# Redesigning a minibinder against a Flavobacteriales four helix bundle protein

The target was a four helix bundle protein from Flavobacteriales, possibly a single domain of it.

Target sequence: MLLQIVFQKNEEFGLKSQIKRCTVSVASNIAEGSSRSSNNDFNRFLEISLGSLYELQTQIIISGNRNYLEISKTEKIENKIIELQRMISGFQKNLIL

Starting binder sequence: MTPKEFVAAGRAKFREMGEMFADDDDDDEEFEEFMKAADKFFDGLAEKPDDDPGSRRDQFGIPPLIVIFVVLYLILKDVFSD

Backbone model:
């Protein structure tokens, strides 16, 4: 009982830390790609960002399932992630005819 | 609102929000890198001339990119704000 409570708090901290890392990865790769003059280079960085968004989506779903995040927050965050995935994919199509 | 005013407003909002996350006594290296990435992105936008013909016309996608950074911030706020 007590050991399981400590385990759950450690898992929650680790999962939230991973969420932060994924969010940073999305931002960092968009920033790096946006500085490149080649659309092909920019697109490669956008692909990396998109991968990080799918990883982030998984981590948000897990957090909600384990009650580390409130379910209403989880749904709101997941909707934002899906919108970002669509925006990045749509922007990629405009880059690479 | 002009594109430069929009970029400046987005940057100011990001810096205000970044200060809300920066205060953990744990060294938050990932958050520092997020803020550095946002600064790099906004610096690049602010330094581009409005009249640069041909090379930046393809950047009618710039407003969506700014929106993406704002949404990433809102995700962080939702996760770490109770």
């Amino acid at each position: 009982m007590l050991l399981q409570i400590v385990f759950q708090k450690n898992e929650e901290f680790g999962l939230k830390s991973q969420i932060k890392r994924c969010t940073v990865s999305v931002a960092s790769n968009i920033a790096e790609g946006s500085s490149r003059s080649s659309n092909n280079d920019f697109n490669r960085f956008l692909e990396i960002s998109l991968g990080s968004l799918y990883e982030l989506q998984t981590q948000i779903i897990i957090s909600g399932n384990r009650n580390y995040l409130e379910i209403s927050k989880t749904e709101k965050i997941e909707n934002k992630i899906i919108e970002l995935q669509r925006m990045i994919s749509g922007f990629q199509k405009n880059l690479i005819l | 609102m002009t594109p430069k005013e929009f970029v400046a407003a987005g940057r100011a909002k990001f810096r205000e929000m970044g200060e809300m996350f920066a205060d953990d006594d744990d060294d938050d290296e990932e958050f520092e890198e997020f803020m550095k990435a946002a600064d790099k992105f906004f610096d690049g936008l602010a330094e581009k001339p409005d009249d640069d013909p041909g090379s930046r016309r393809d950047q009618f996608g710039i407003p969506p990119l700014i929106v993406i950074f704002v949404v990433l911030y809102l995700i962080l706020k939702d996760v770490f704000s109770d």

Every structure and binding outcome described here was predicted by computation, not measured.

## 1. Candidate A37S, R56F, L72F, F80K

Binder A37 rested on target A27, L72 on target T23, V26, A27 and L84, and F80 on target K16 and K20. R56 had no lasting contact.

Together, the substitutions gave a far worse predicted binder. No reliable pose emerged. A phenylalanine may have crowded the closely surrounded site of L72, though any of the substitutions could have contributed.

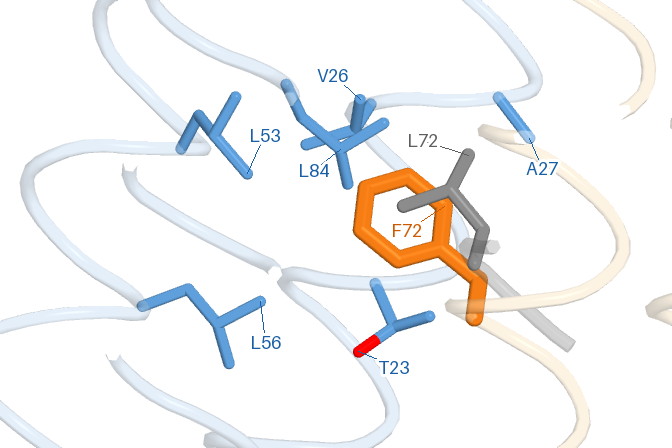
L72F beside target T23, V26, A27 and L84, with the old side chain gray, the new one orange and target residues blue. Here and below, any dashes link polar atoms that lie close in one sampled model; only those that persist from model to model count as bonds in the text.

## 2. Candidate E30K, F31M, L65D

Binder E30 lay against target K20, and L65 against target F42 and F91. F31 made no regular contact.

Modelled against the target, this variant showed a large loss in affinity and no dependable placement. Burying aspartate against aromatic rings is usually costly, and the new lysine could have repelled target K20.

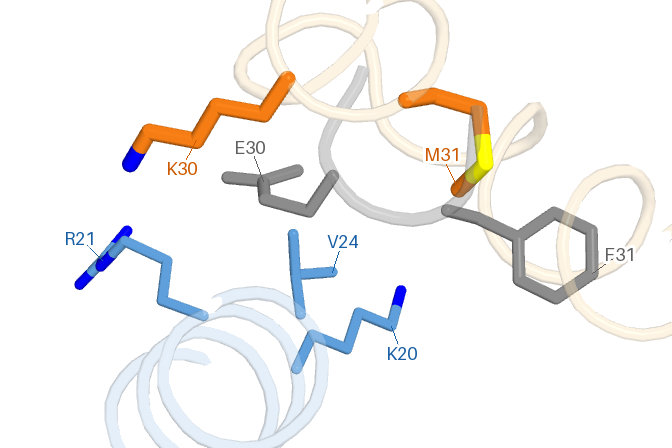
E30K and F31M near target K20, R21 and V24.

## 3. Candidate R56E, F69M

Binder F69 covered target A27 and I30, while R56 had no steady partner.

Compared with the running best, this candidate showed essentially no change in predicted affinity, and it was not kept. Binder M69 retained target A27 but lost I30, E56 stayed unengaged, and K48 gained a hydrogen bond to the backbone of target S34. Flexible, nonpolar methionine seemed a tolerable stand-in for the ring.

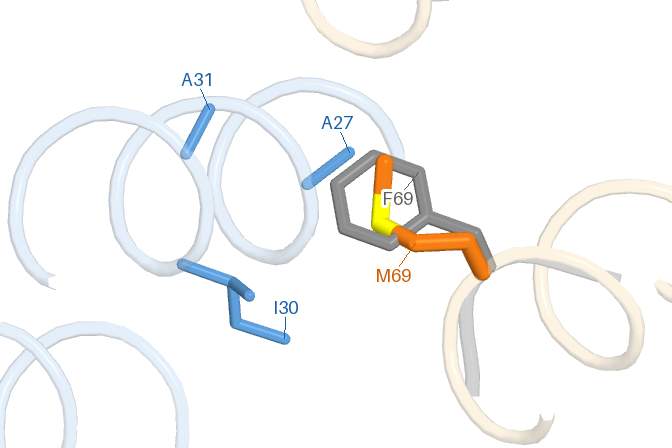
F69M beside target A27, I30 and A31.

## 4. Candidate F34R, I68M, V79D

Binder F34 touched target A27, I68 touched target L84 and M87, and V79 touched target I19.

The result was a far worse binder in the prediction, with no trustworthy pose. Placing charges at two hydrophobic contacts was a plausible cause, but the effect of I68M could not be separated.

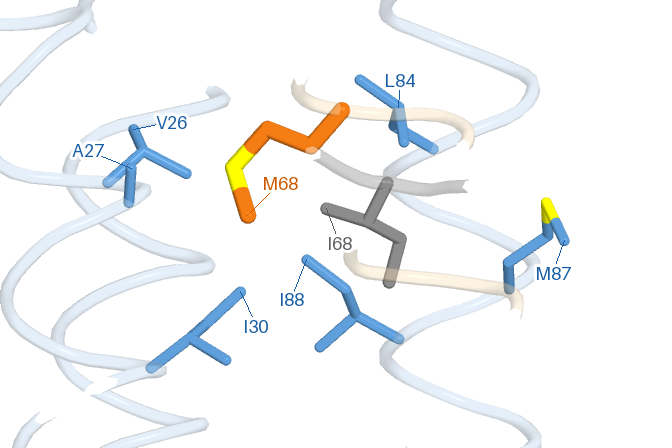
I68M among target I30, L84, M87 and I88.

## 5. Candidate E30K, F69L

Binder E30 adjoined target K20, and F69 lay over target A27 and I30.

This variant suffered a large loss in computed affinity, and its position on the target was unresolved. Lysine again faced a positive patch, while leucine may have filled the ring's space less well than methionine had.

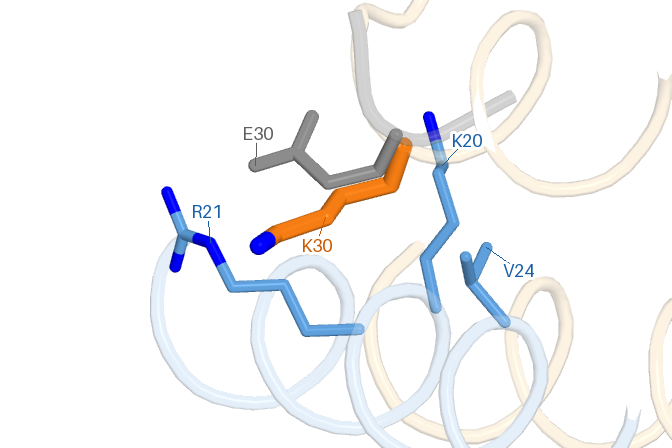
E30K near target K20, R21 and V24, with the variant laid onto the earlier design's pose.

## 6. Candidate D28A, E33Y, V71W

Binder D28 formed a salt bridge with target K20, E33 grazed target V24, and V71 sat on target K80 and L84.

Relative to the running best, the candidate lost predicted affinity. Binder A28 made no contact, although D27 took over the bridge. Binder Y33 only brushed target V24 and S28, W71 added target E83, and S81 lost its backbone hydrogen bond to target K73. The extra aromatic bulk apparently did not offset the losses.

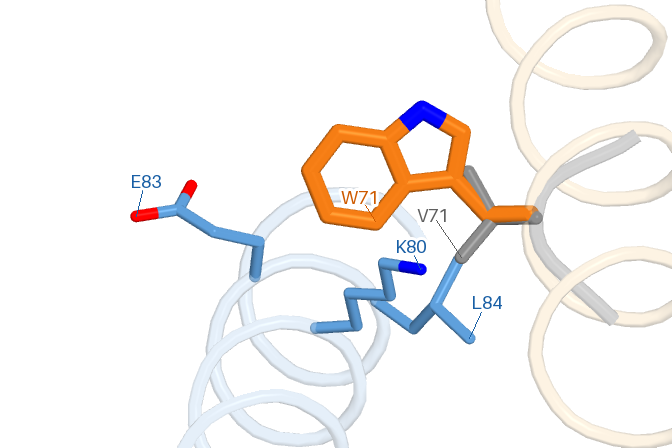
V71W beside target K80, E83 and L84.

## 7. Candidate E30M, F31L, F34D

Binder E30 met target K20 and F34 met target A27, while F31 had no consistent contact.

These substitutions made a much worse predicted binder, for which no convincing pose was found. As in candidate 4, a charge had replaced F34, suggesting that the surface around target A27 needed nonpolar cover.

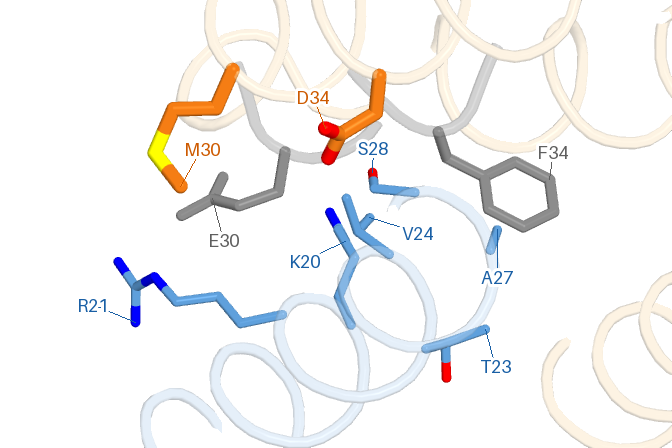
F34D and E30M near target K20, V24 and A27, with the variant laid onto the earlier design's pose.

## 8. Candidate E30W, F69L, L76M, F80L

Binder E30, L76 and F80 all bordered target K20. L76 also reached target T23, F80 reached target K16, and F69 covered target A27 and I30.

The variant showed a loss in modelled affinity and could not be placed with confidence. Reshaping three neighbours of target K20 may have spoiled the fit, and F69L was again a suspect.

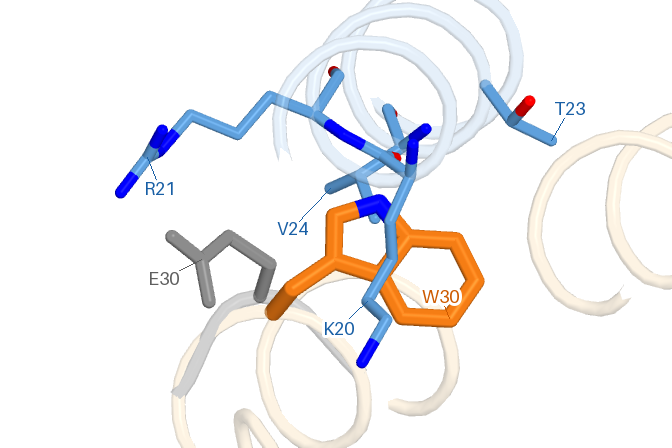
E30W near target K20, R21, T23 and V24, with the variant laid onto the earlier design's pose.

## 9. Candidate V67Y

Binder V67 leaned on target M87.

Against the running best, V67Y gained predicted affinity and was carried forward. The tyrosine kept target M87 and reached target E83, both packing against it and forming a hydrogen bond. Elsewhere, binder F60 gained contact with target N94, and D78 lost its salt bridge to target K76. Tyrosine probably suited this mixed surface because its ring covers nonpolar atoms while its hydroxyl can pair with a carboxylate.

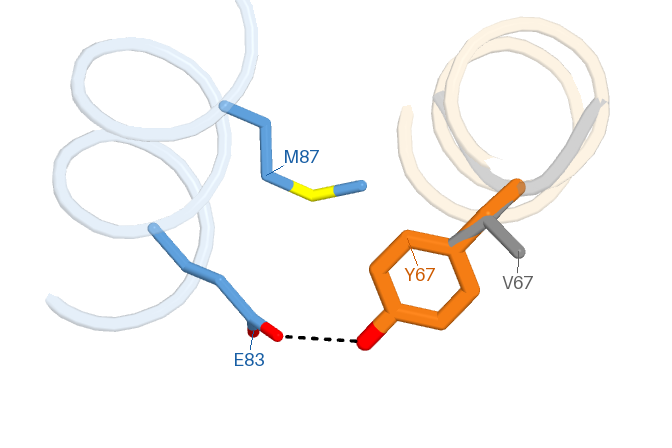
V67Y beside target E83 and M87.

## 10. Candidate E33D, L65V, I68V, V71A

Binder E33 skimmed target V24, and L65 lay on target F42 and F91. Binder I68 touched target I30, L84 and I88, and V71 touched target K80 and L84.

The outcome was a far worse predicted binder. Binder D33 made no contact, V65 left both aromatic rings, V68 lost target I88, and A71 lost target K80. Binder D28 also lost its bridge to target K20, though D78 regained target K76. The shorter side chains likely left the hydrophobic interface underfilled.

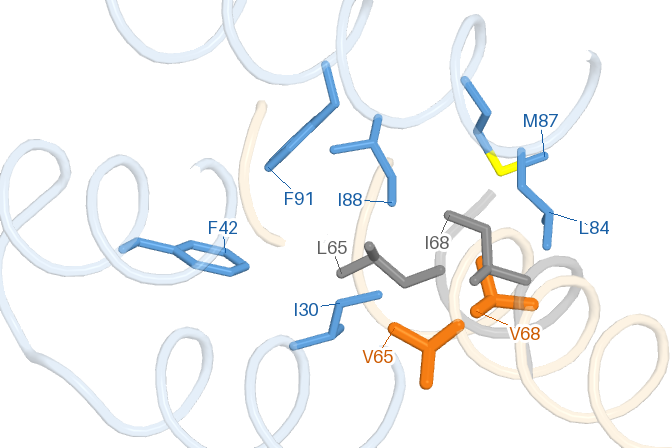
I68V and L65V among target I30, F42, L84, I88 and F91.

## 11. Candidate E30N, P64T

Binder E30 rested against target K20, and P64 only glanced target M87.

This variant gained computed affinity and became the running best. Both new residues kept the old contacts. Binder S81 added a hydrogen bond to target K73, while F34 lost target T23 and V79 lost target L69. The contacts did not explain the gain, although replacing proline may have steadied the binder's third helix.

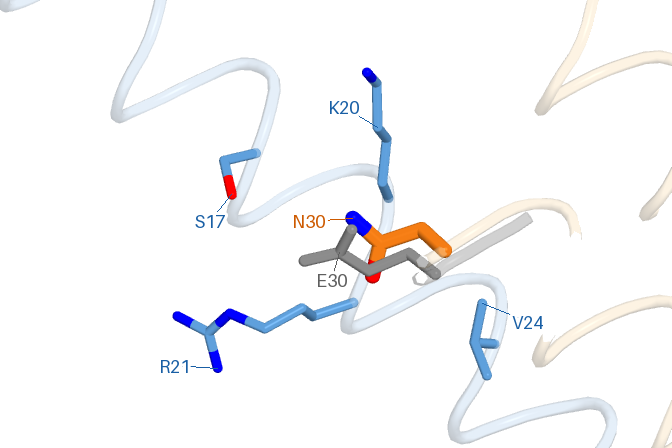
E30N near target S17, K20, R21 and V24.

## 12. Candidate E33I, F69L, D82E

Binder E33 lightly touched target V24, F69 covered target A27 and I30, and D82 formed a salt bridge with target K73.

Compared with the running best, predicted affinity fell sharply. Binder I33 and F34 now met target V24, but L69 lost target I30, and both the bridge and the S81 side-chain hydrogen bond to target K73 disappeared. F69L had now featured in three weaker candidates. Because methionine had also lost target I30 without an overall penalty, leucine's branched shape was a likelier problem than that contact alone.

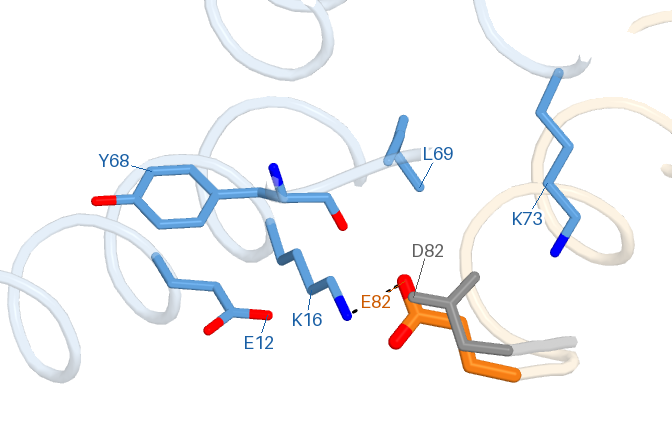
D82E near target K16, L69 and K73.

## 13. Candidate G44A, S81P, D82S

Binder G44 had no steady contact. S81 hydrogen-bonded to target K73, and D82 formed a salt bridge with it.

The combination gave a better predicted binder and was kept. Binder A44 settled onto target S34 and S35, and F41 gained target I30. The bonds from positions 81 and 82 to target K73 vanished, along with some nearby packing, so they appeared dispensable. Alanine may have helped by filling a small gap and stabilizing the second helix.

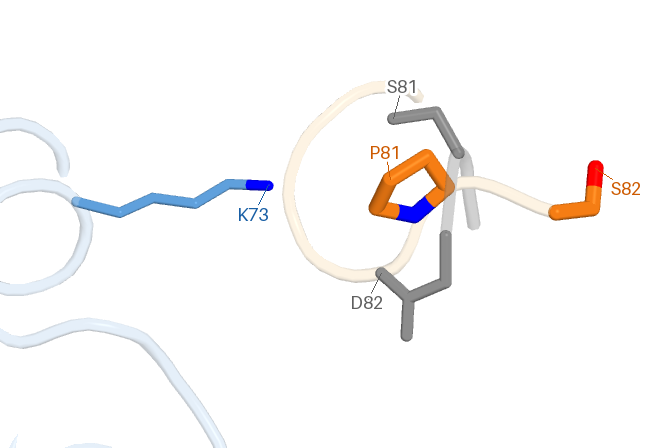
D82S and S81P near target K73, with the old binder laid onto the new pose.

## 14. Candidate I68K, L72Q, D78N

Binder I68 touched target L84, L72 nestled among target T23, V26, A27 and L84, and D78 made a backbone hydrogen bond to target K73.

The variant showed a large loss in modelled affinity, with no credible pose. Lysine and glutamine would have to shed water to enter this largely nonpolar site, which probably mattered more than D78N.

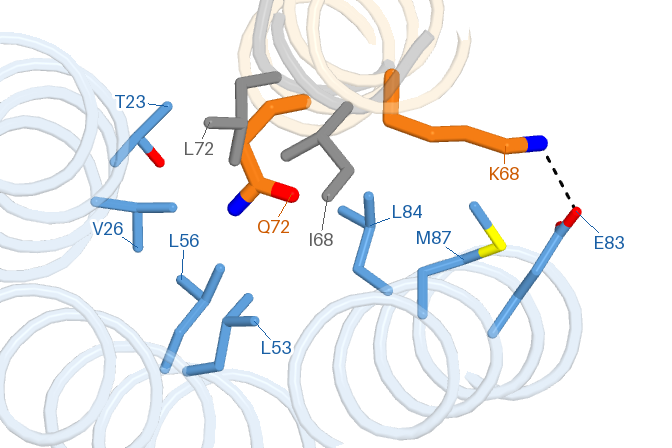
L72Q and I68K among target T23, V26, L84 and M87.

## 15. Candidate T2S, D25T, D58L

None of binder T2, D25 and D58 had a persistent target contact.

This candidate exceeded the running best in predicted affinity and replaced it. Binder S2 and T25 remained unengaged, but L58 lay against target F42 and L95, and G54 gained a backbone hydrogen bond to target N39. Exchanging a charge for leucine beside a hydrophobic patch was the likeliest source of the gain.

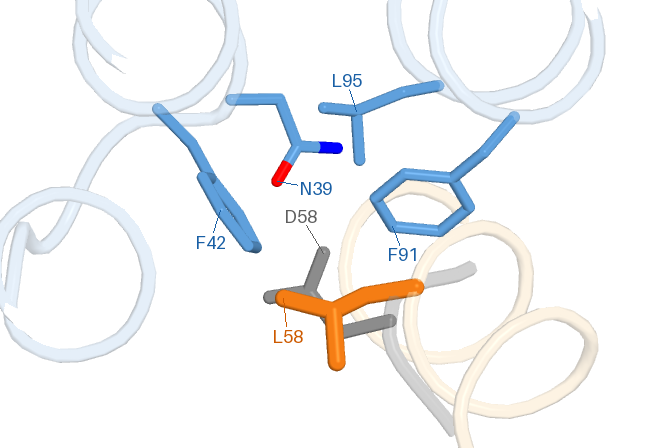
D58L beside target N39, F42, F91 and L95.

## 16. Candidate D24Q, R57E, Y67T, F80I

Binder R57 hydrogen-bonded to the backbone of target N94 and L95 and lay along L95 and L97. Binder Y67 hydrogen-bonded to target K80 and E83 and touched E83, L84 and M87. D24 and F80 had no stable partners.

Predicted binding was about the same, so the running best stayed. Binder E57 merely brushed target F91 and N94, T67 kept only target M87, and Q24 remained free. Binder I80 reached target K20, and F41, I68 and L74 also added packing, which may have balanced the lost hydrogen bonds.

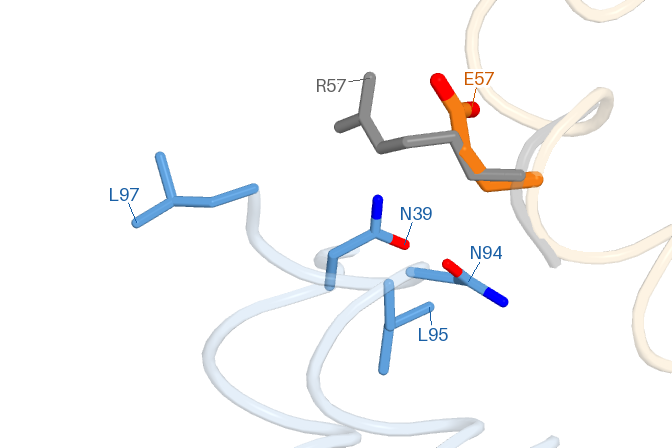
R57E near target N39, N94, L95 and L97.

## 17. Candidate L65N, F80I

Binder L65 sat against target F42 and F91, while F80 had no regular contact.

This variant lost computed affinity. Binder I80 again met target K20, but N65 only skimmed target I30 and F91. Nearby, binder L58 lost target L95 and G54 lost its bond to target N39. As with aspartate and valine before it, asparagine probably failed to supply leucine's nonpolar bulk.

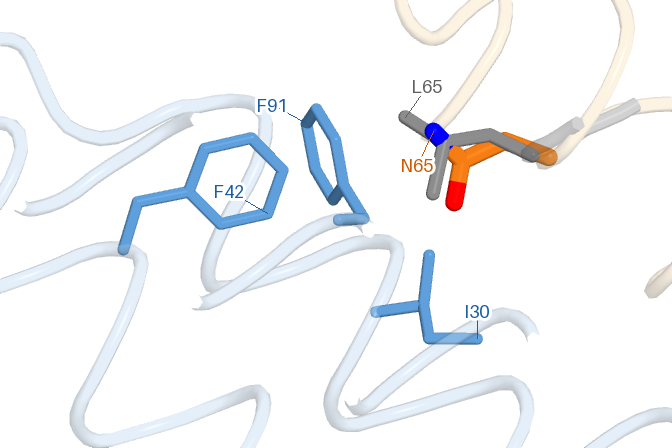
L65N beside target I30, F42 and F91.

## 18. Candidate E29P, K48R, F60S, F80I

Binder K48 hydrogen-bonded to the backbone of target S34 and R36. E29, F60 and F80 lacked steady contacts.

Compared with the running best, the candidate gained predicted affinity and was carried forward. Binder R48 kept both backbone partners, S60 hydrogen-bonded to target N94, I80 touched target K20, and P29 made no contact. Binder Y67 lost target K80 and L84. Serine's new bond and arginine's several hydrogen-bond donors may have helped. F80I had also appeared in unchanged and weaker candidates, so its share was uncertain.

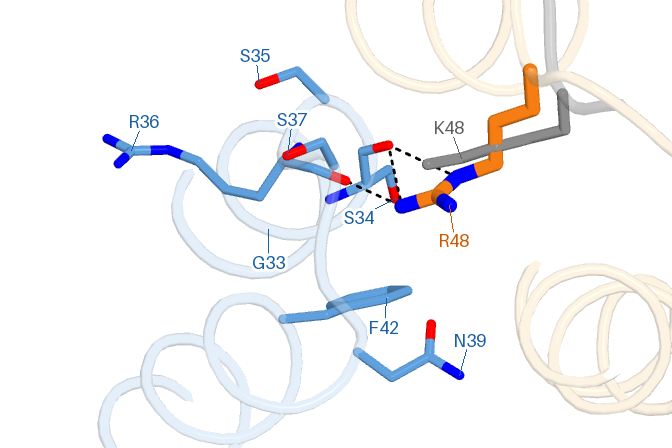
K48R beside target G33, S34, S35 and R36.

## 19. Candidate L58D, V71T, D78E

Binder L58 covered target F42 and L95, and V71 touched target K80 and L84. Binder D78 made a backbone hydrogen bond to target K73 and a salt bridge with K76.

These substitutions produced a far worse predicted binder. Binder D58 lost both partners, and the hydrogen bonds from R48 and G54 disappeared. Binder T71 kept its contacts, while E78 gave up the bridge and touched target I77. The reversal of D58L supported the inference that this position needed a hydrophobic residue.

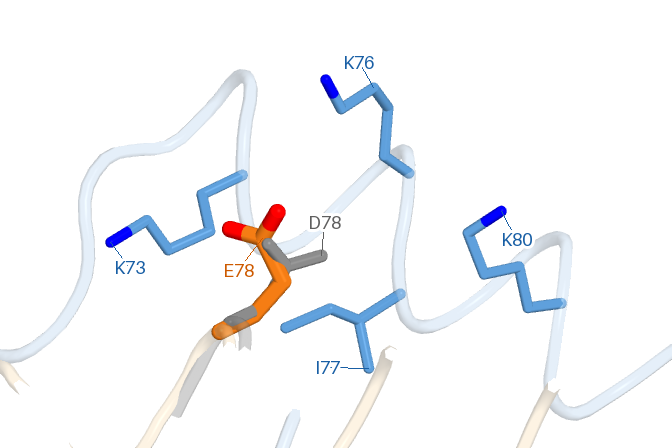
D78E near target K73, K76, I77 and K80.

## What this target wants from a binder

The best design was candidate 18, which combined the substitutions of candidates 9, 11, 13, 15 and 18. It was predicted to bind far better than the starting design, with a confidently modelled interface.

Final binder sequence: MSPKEFVAAGRAKFREMGEMFADDTDDDPNFEEFMKAADKFFDALAERPDDDPGSRRLQSGIPTLIYIFVVLYLILKDVIPS

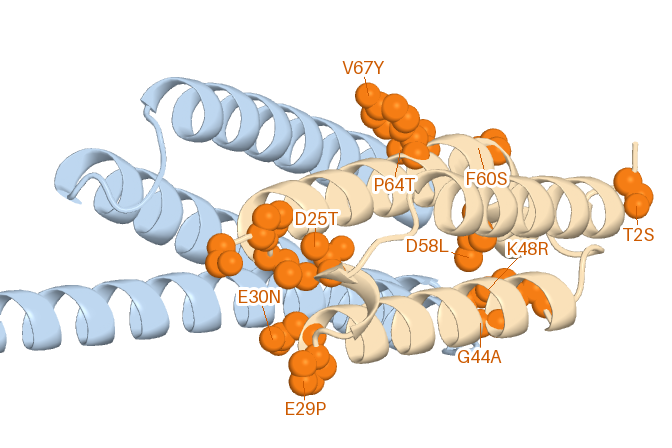
The final complex, with the target pale blue, the binder pale orange and side chains that differ from the start as orange spheres.

The predictions favored a well-filled hydrophobic center. Binder L58 and L65 covered target F42, F91 and L95, while I68, V71 and L72 gathered around target L84. Binder F34, A37, F41 and F69 covered target A27, I30 and A31, and the small A44 fitted against target S34 and S35.

Around the edge, the predictions favored polar side chains with a partner in reach: binder Y67 with target E83, S60 with target N94, R48 with the target backbone at S34 and R36, and D28 and D78 with target K20 and K76. Only V67Y was tested alone, so the other preferences were inferred from combinations.

The predictions disfavored candidates that put charged or polar residues at binder positions 34, 58, 65, 68 or 72, or that shortened several central side chains together. They also disfavored those with phenylalanine at 72, leucine at 69, or lysine, methionine or tryptophan at 30, where asparagine was accepted.